Interviewer: A histidine sits in a loop at this site, just past a cysteine, a proline and a leucine. It belongs to our target, a Rieske domain-containing protein from Acidobacteriota.

Target sequence: MNNKQWIRVTAMQNIPLREGRSVNVAGREIAIFNLGDRVLAIDGRCPHQGGPLAEGIVTGSTVVCPLHAWKISLETGSITKPDENPACVATHRTRIESGIVLVEVPEASQEMEERPLSCREQNRARLSASPSSSPAL

The starting design is a 63-residue minibinder: PHYEFAYILNGKIYPFKFLPYSHIYEYSVDEITEEMVKEYWKAKREIRKKLGRDNFELVIVKV

Structure prediction before any mutation:
Amino acid sequence: MNNKQWIRVTAMQNIPLREGRSVNVAGREIAIFNLGDRVLAIDGRCPHQGGPLAEGIVTGSTVVCPLHAWKISLETGSITKPDENPACVATHRTRIESGIVLVEVPEASQEMEERPLSCREQNRARLSASPSSSPAL
Amino acid sequence: PHYEFAYILNGKIYPFKFLPYSHIYEYSVDEITEEMVKEYWKAKREIRKKLGRDNFELVIVKV
């Protein structure tokens, strides 16, 4: 019963290089980031105190939250600083079709499961299932 | 804090305010602070206004 959908969000050219944009995708706040060679998407709020990740500094594939400077991998959703932090930010698959960014999100009525996967488990599954989610060209 | 901002435009690096001539190394992402994030966006807005464009990369460098 876990359905996913692809939502057309914006033209890639509307996101400046090394910047993020906050978008509402099927009722979810998502941050999307233009890294030049790809666009990555994560849930828009930092797990610490809800900092707006789209307004963070992007360096490589890491975003630095503007509130308390937590460092989040855009590829894995893991917190890279502070060290050994169990918090996680959900990642979302992305696709570019004819210059338009698409983001994969759960359908709202079906995002809950009987035994929901943790944020890390969900992110790991996405990375394993999508070799193009990494810079593998 | 021993850092400065620099921007990259058309493959060339330019100082925001000051850039020493010796070695220029990208500042460690792990050491970026809340205050640096605020200063980063202030610098980016000023450069965007000065250039009339936003197709540049703003980087934090060690000094």
């Amino acid at each position: 019963m876990n359905n996913k959908q692809w939502i057309r969000v914006t033209a890639m050219q509307n996101i400046p290089l090394r910047e993020g944009r906050s978008v509402n995708v099927a009722g979810r706040e998502i941050a999307i980031f233009n890294l030049g060679d790809r666009v990555l998407a994560i849930d828009g709020r930092c797990p610490h105190q809800g900092g707006p990740l789209a307004e963070g500094i992007v360096t490589g594939s890491t975003v630095v939250c503007p509130l308390h400077a937590w460092k989040i991998s855009l590829e894995t959703g893991s917190i890279t600083k502070p060290d050994e932090n169990p918090a996680c930010v959900a990642t979302h698959r992305t696709r570019i079709e004819s210059g338009i960014v698409l983001v994969e999100v759960p359908e709202a009525s079906q995002e809950m499961e009987e035994r929901p996967l943790s944020c890390r488990e969900q992110n790991r599954a996405r990375l394993s299932a999508s070799p193009s989610s990494s810079p593998a060209l | 804090p021993h850092y400065e901002f620099a921007y990259i435009l058309n493959g060339k690096i330019y100082p925001f305010k000051f850039l020493p001539y010796s070695h220029i190394y990208e500042y460690s992402v792990d050491e970026i602070t809340e205050e640096m994030v605020k200063e980063y966006w202030k610098a980016k807005r000023e450069i965007r206004k000065k250039l009339g464009r936003d197709n540049f990369e703003l980087v934090i460098v060690k000094v």

What meets that histidine, His68?

Designer: The binder's Glu34, on its first helix. All structures and binding outcomes here come from computation, not measurement. Each design is compared with the template, the best one so far.

Interviewer: What does Glu34Asp/Val37Arg do to the binder?

Designer: Predicted binding is weaker. Glu34 lies against target His68, and Val37 against Ile57 and Pro66. The variant has no reliable placement, so neither mutation can be singled out.

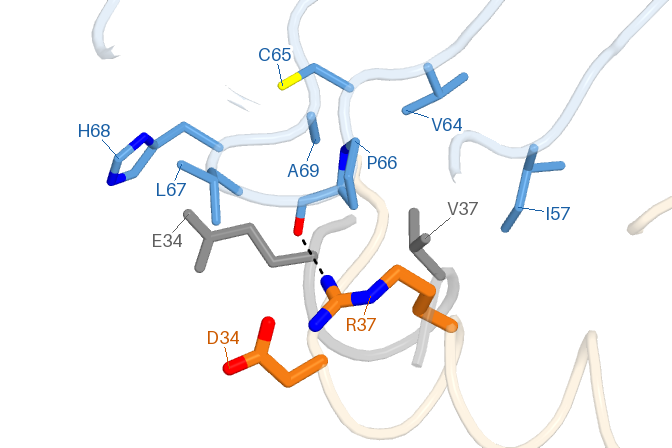
Glu34Asp/Val37Arg near target Ile57, Pro66 and His68, with old side chains gray, new ones orange and target residues blue. The close-ups each come from a single predicted structure, whose polar contacts are dashed; the description keeps to bonds found in a majority of the models.

Interviewer: And Glu34Met/Trp41Tyr?

Designer: The modelled interface deteriorates. In the template, helix residue Trp41 rests on target Glu55 and hydrogen-bonds to its backbone. With both mutations, the binding arrangement becomes uncertain.

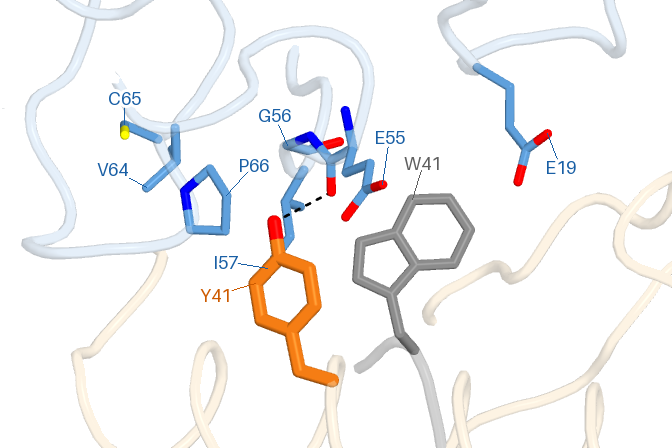
Trp41Tyr near target Glu55, Ile57 and Pro66.

Interviewer: What about Asp30Val?

Designer: It is predicted to diminish binding. Loop residue Asp30 touches target Lys81, and the variant docks unconvincingly. Perhaps the negative charge helps beside that lysine.

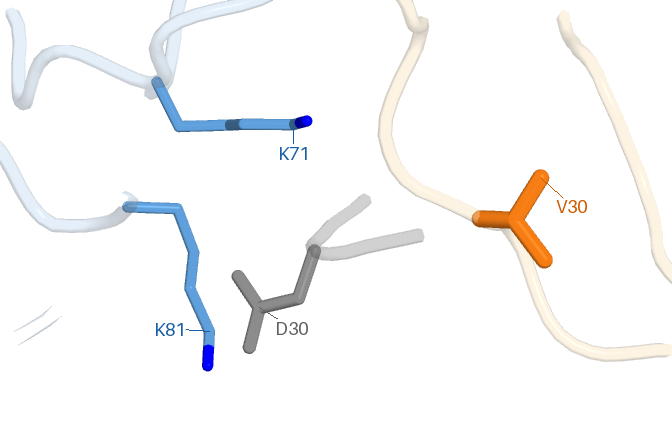
Asp30Val, overlaid on the template's pose, near target Lys71 and Lys81.

Interviewer: How does Glu34His fare?

Designer: This is expected to be a weaker binder, with no dependable pose. Glutamate may suit target His68 better than a second imidazole ring does.

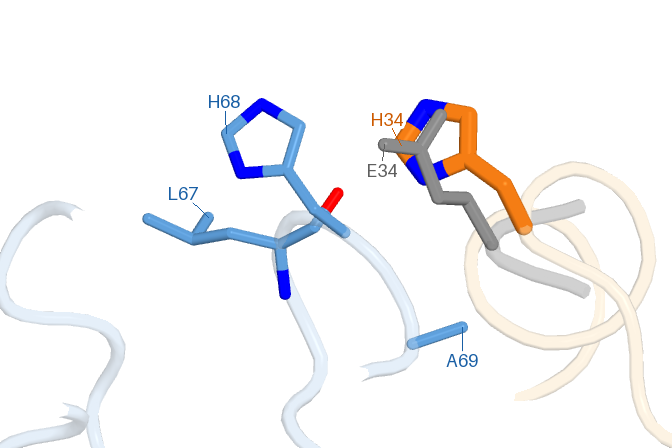
Glu34His beside target Leu67, His68 and Ala69.

Interviewer: And Glu34Asp/Glu57Lys?

Designer: Predicted binding weakens, and the placement is unclear. Binder Glu57, on the third strand, lies against target Leu17. Lysine would bring positive charge near target Arg18, but shortening Glu34 could matter just as much.

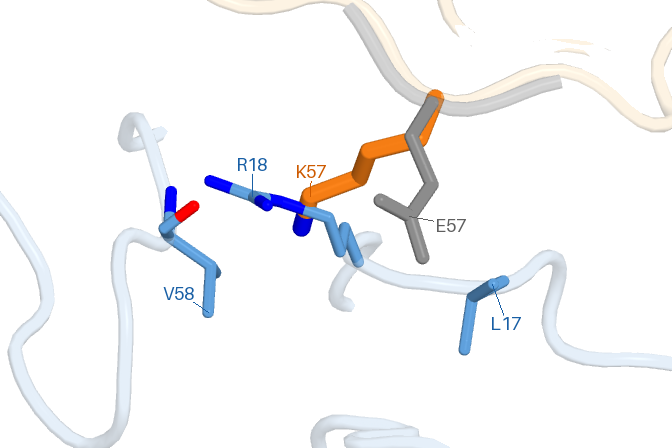
Glu57Lys, overlaid on the template's pose, near target Leu17 and Arg18.

Interviewer: Lys44Arg/Glu57Asp keeps both charges. What happens?

Designer: The modelled interface deteriorates. Helix residue Lys44 forms a salt bridge with target Glu19, and Glu57 meets Leu17. The variant finds no trustworthy pose, suggesting that length or shape matters at one or both positions.

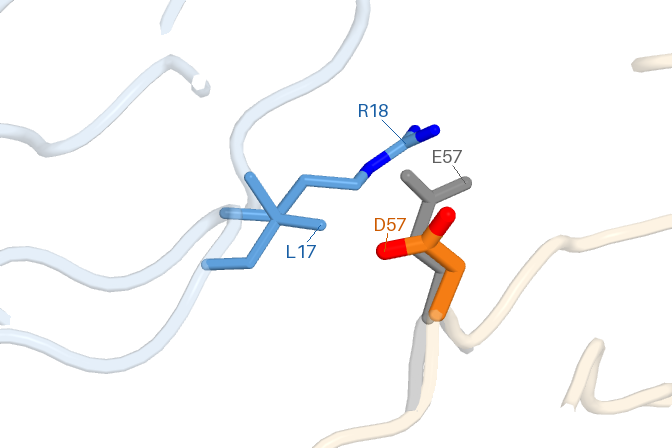
Glu57Asp, overlaid on the template's pose, near target Leu17 and Arg18.

Interviewer: What does Val29Ala do?

Designer: It is predicted to boost binding greatly, and becomes the template. In the binder's loop, valine touches target Thr59 and Thr62, whereas alanine touches Thr62 and Lys71. Binder Tyr27 gains a backbone hydrogen bond to Thr59, Ile32 reaches Thr59 and Val37 reaches Val64, though Trp41 loses its bond to Glu55. The smaller side chain may let the loop settle against the target's strand.

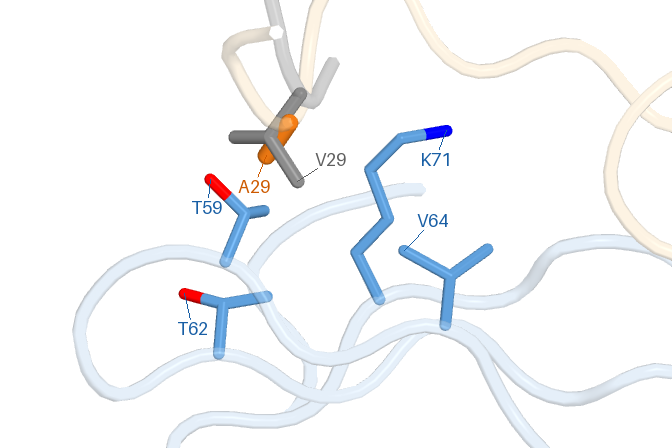
Val29Ala near target Thr59, Thr62, Val64 and Lys71.

Interviewer: And Val37Ala on that template?

Designer: Predicted binding is much stronger, so this mutation is carried forward too. Valine touches target Ile57, Val64, Cys65, Pro66 and Ala69, while alanine keeps only Pro66. Binder Ala29 also loses Lys71, and Lys38 its hydrogen bond to the Leu67 backbone. These losses don't explain the gain. Possibly valine crowds the patch, or alanine steadies the helix.

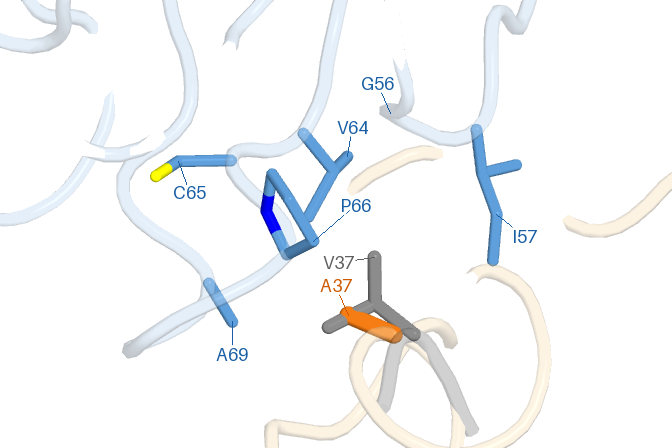
Val37Ala facing target Ile57, Val64, Pro66 and Ala69.

Interviewer: What about Ile60Val?

Designer: Expect a weaker binder. On the third strand, Ile60 grazes target Ile57, and the shorter valine makes no lasting contact. Binder Glu26 gains a salt bridge to Arg18, but isoleucine's reach may be worth more.

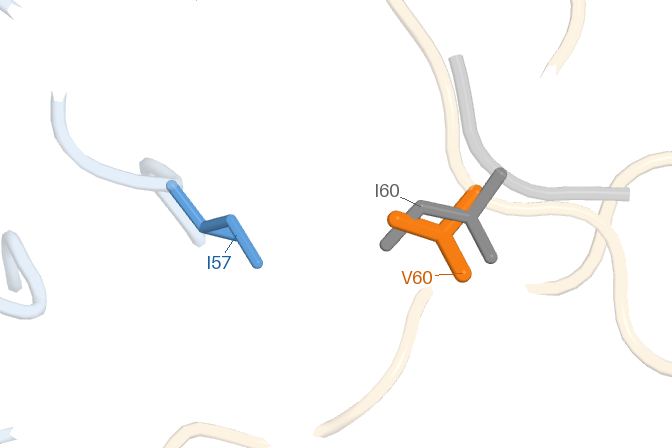
Ile60Val near target Ile57.

Interviewer: Next is Ala37Gly/Glu57Ile.

Designer: The modelled interface deteriorates sharply. Glycine gives up target Pro66 and only brushes target Ile57. The new isoleucine touches Leu17 and Arg18, without glutamate's salt bridge to Arg18 or contact with Glu19. The binder shifts, gaining salt bridges elsewhere but losing the hold of Tyr27 and Ile32 on Thr59, and of Lys38 on Leu67. Either mutation could be responsible.

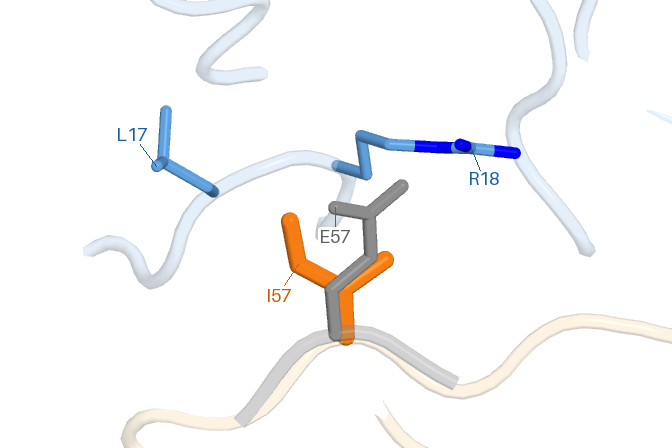
Glu57Ile near target Leu17 and Arg18, with the old binder overlaid on the new pose.

Interviewer: What does Trp41Tyr do alone?

Designer: Predicted binding is essentially unchanged, and the template stays. Both rings lie against target Pro52, Glu55 and Pro66, so the smaller aromatic seems sufficient.

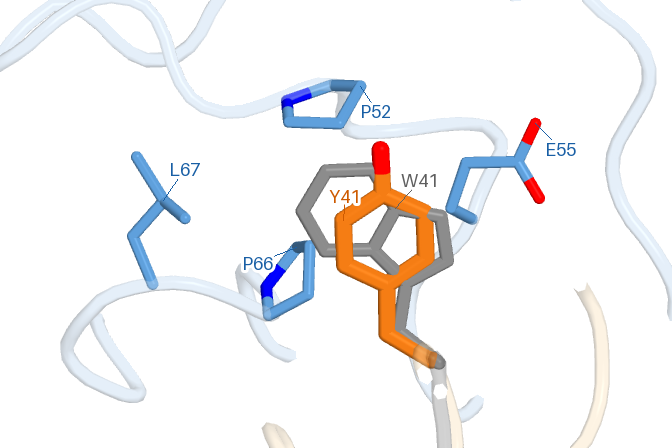
Trp41Tyr beside target Pro52, Glu55 and Pro66.

Interviewer: And Glu57Gln?

Designer: The modelled interface holds level, so it isn't adopted. Glutamine still touches target Leu17 and Glu19, but trades the Arg18 salt bridge for a hydrogen bond to the Leu17 backbone. Binder Glu26 pairs with Arg18 instead, perhaps compensating.

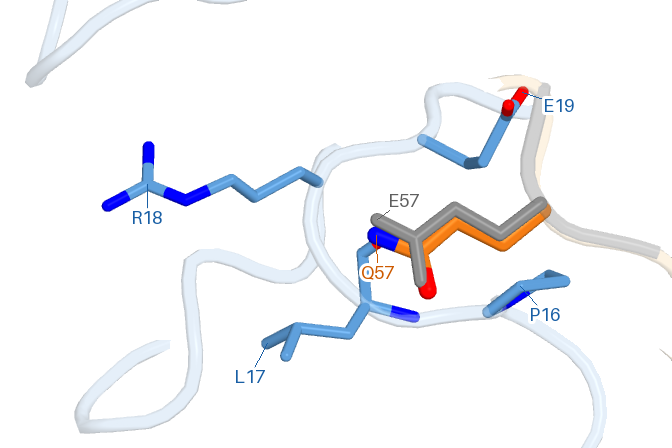
Glu57Gln near target Leu17, Arg18 and Glu19.

Interviewer: How about Lys38Gln?

Designer: It makes no real difference to predicted binding, and Lys38 stays. On the helix, lysine rests against target Leu67, while glutamine hydrogen-bonds to that residue's backbone. The charge appears dispensable.

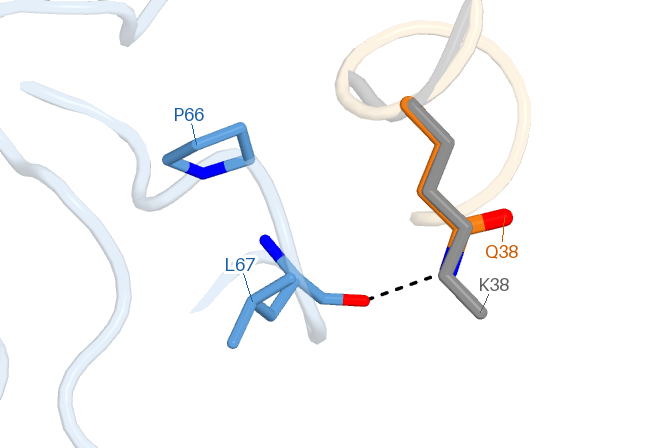
Lys38Gln near target Pro66 and Leu67.

Interviewer: What comes of Asp30Phe/Arg48Phe?

Designer: This is expected to be a far weaker binder, with no credible pose. Asp30 only skims target Lys81, while helix residue Arg48 forms a salt bridge with Glu55, despite the like charge of Arg21 nearby. Phenylalanine offers no charge pairing at either place, though the two effects can't be separated.

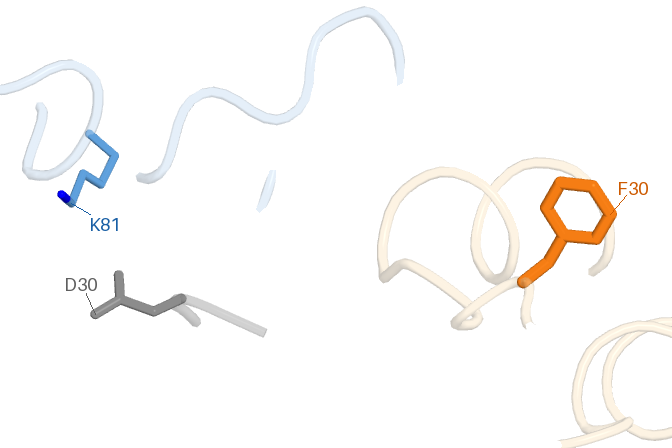
Asp30Phe, overlaid on the template's pose, near target Lys81.

Interviewer: And Glu26Pro?

Designer: Predicted binding stays about the same, as does the template. Here loop residue Glu26 only lightly touches target Arg18, Thr59 and Gly60. Proline makes no persistent contact, so there is apparently little to lose.

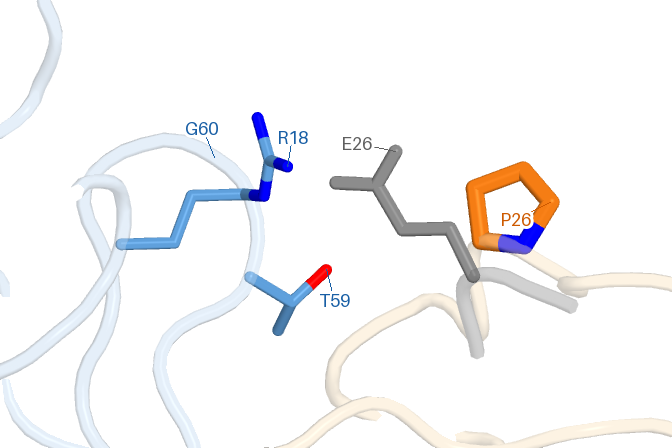
Glu26Pro near target Arg18, Thr59 and Gly60.

Interviewer: What about Trp41Tyr/Glu57Gln together?

Designer: The modelled interface improves, making this the template. Tyr41 keeps target Pro52, Glu55 and Pro66. Gln57 gives up the Arg18 salt bridge, hydrogen-bonds to the Leu17 backbone and touches Glu19. Binder Glu26 gains a salt bridge to Arg18 and a hydrogen bond to Thr59, and Phe56 a backbone hydrogen bond to Arg21. Neither mutation helps appreciably alone, so the predicted gain belongs to the pair.

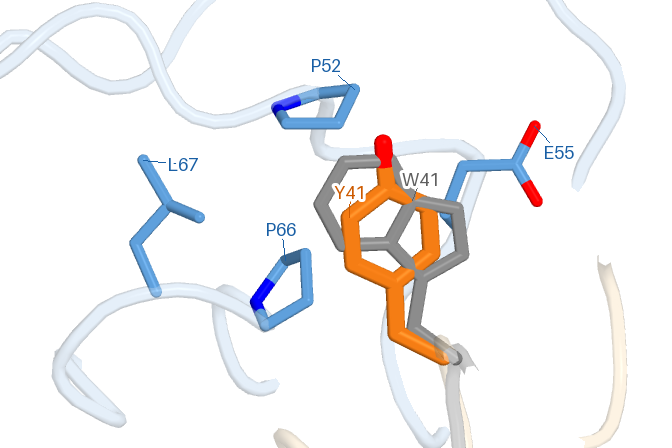
Trp41Tyr, from the double mutant, beside target Pro52, Glu55 and Pro66.

Interviewer: Which design is best overall?

Designer: That one, carrying Val29Ala/Val37Ala/Trp41Tyr/Glu57Gln. Its interface is confidently modelled, and its predicted binding is far stronger than the starting design's.

Final sequence: PHYEFAYILNGKIYPFKFLPYSHIYEYSADEITEEMAKEYYKAKREIRKKLGRDNFQLVIVKV

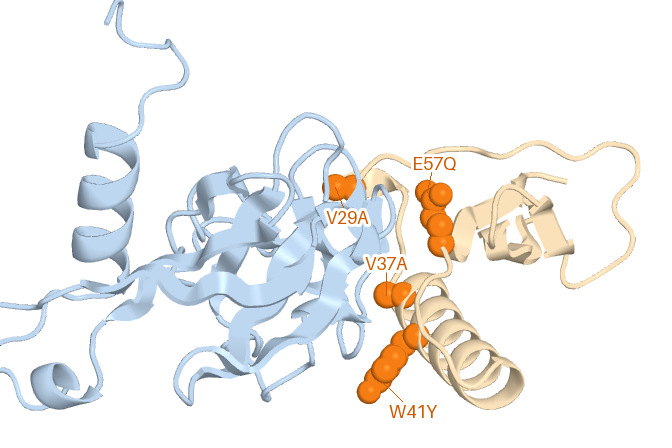
The final complex, target pale blue and binder pale orange, with side chains that differ from the start as orange spheres.

Interviewer: So what does this target want from a binder?

Designer: The predictions favor small side chains, specifically alanine, at binder positions 29 and 37. Around them, binder Ile32, Met36, Tyr40 and Ile60 cover target Ile57, and an aromatic at 41 meets Pro52, Glu55 and Pro66. Backbone hydrogen bonds link binder Tyr27, Ile32, Phe56 and Leu58 to target Thr59, Lys71, Arg21 and Glu19, respectively.

For the polar contacts, they favor binder Glu34 by His68, Lys44 by Glu19, Arg48 by Glu55, Asp54 by Arg21, and glutamine at 57 when paired with Tyr41. Positions 26 and 38 tolerate the substitutions tried.

They disfavor valine at 29, 30, 37 or 60, and histidine at 34. Glycine or arginine at 37, phenylalanine at 30 or 48, and lysine, aspartate or isoleucine at 57 also warrant caution, though those appear only in combinations.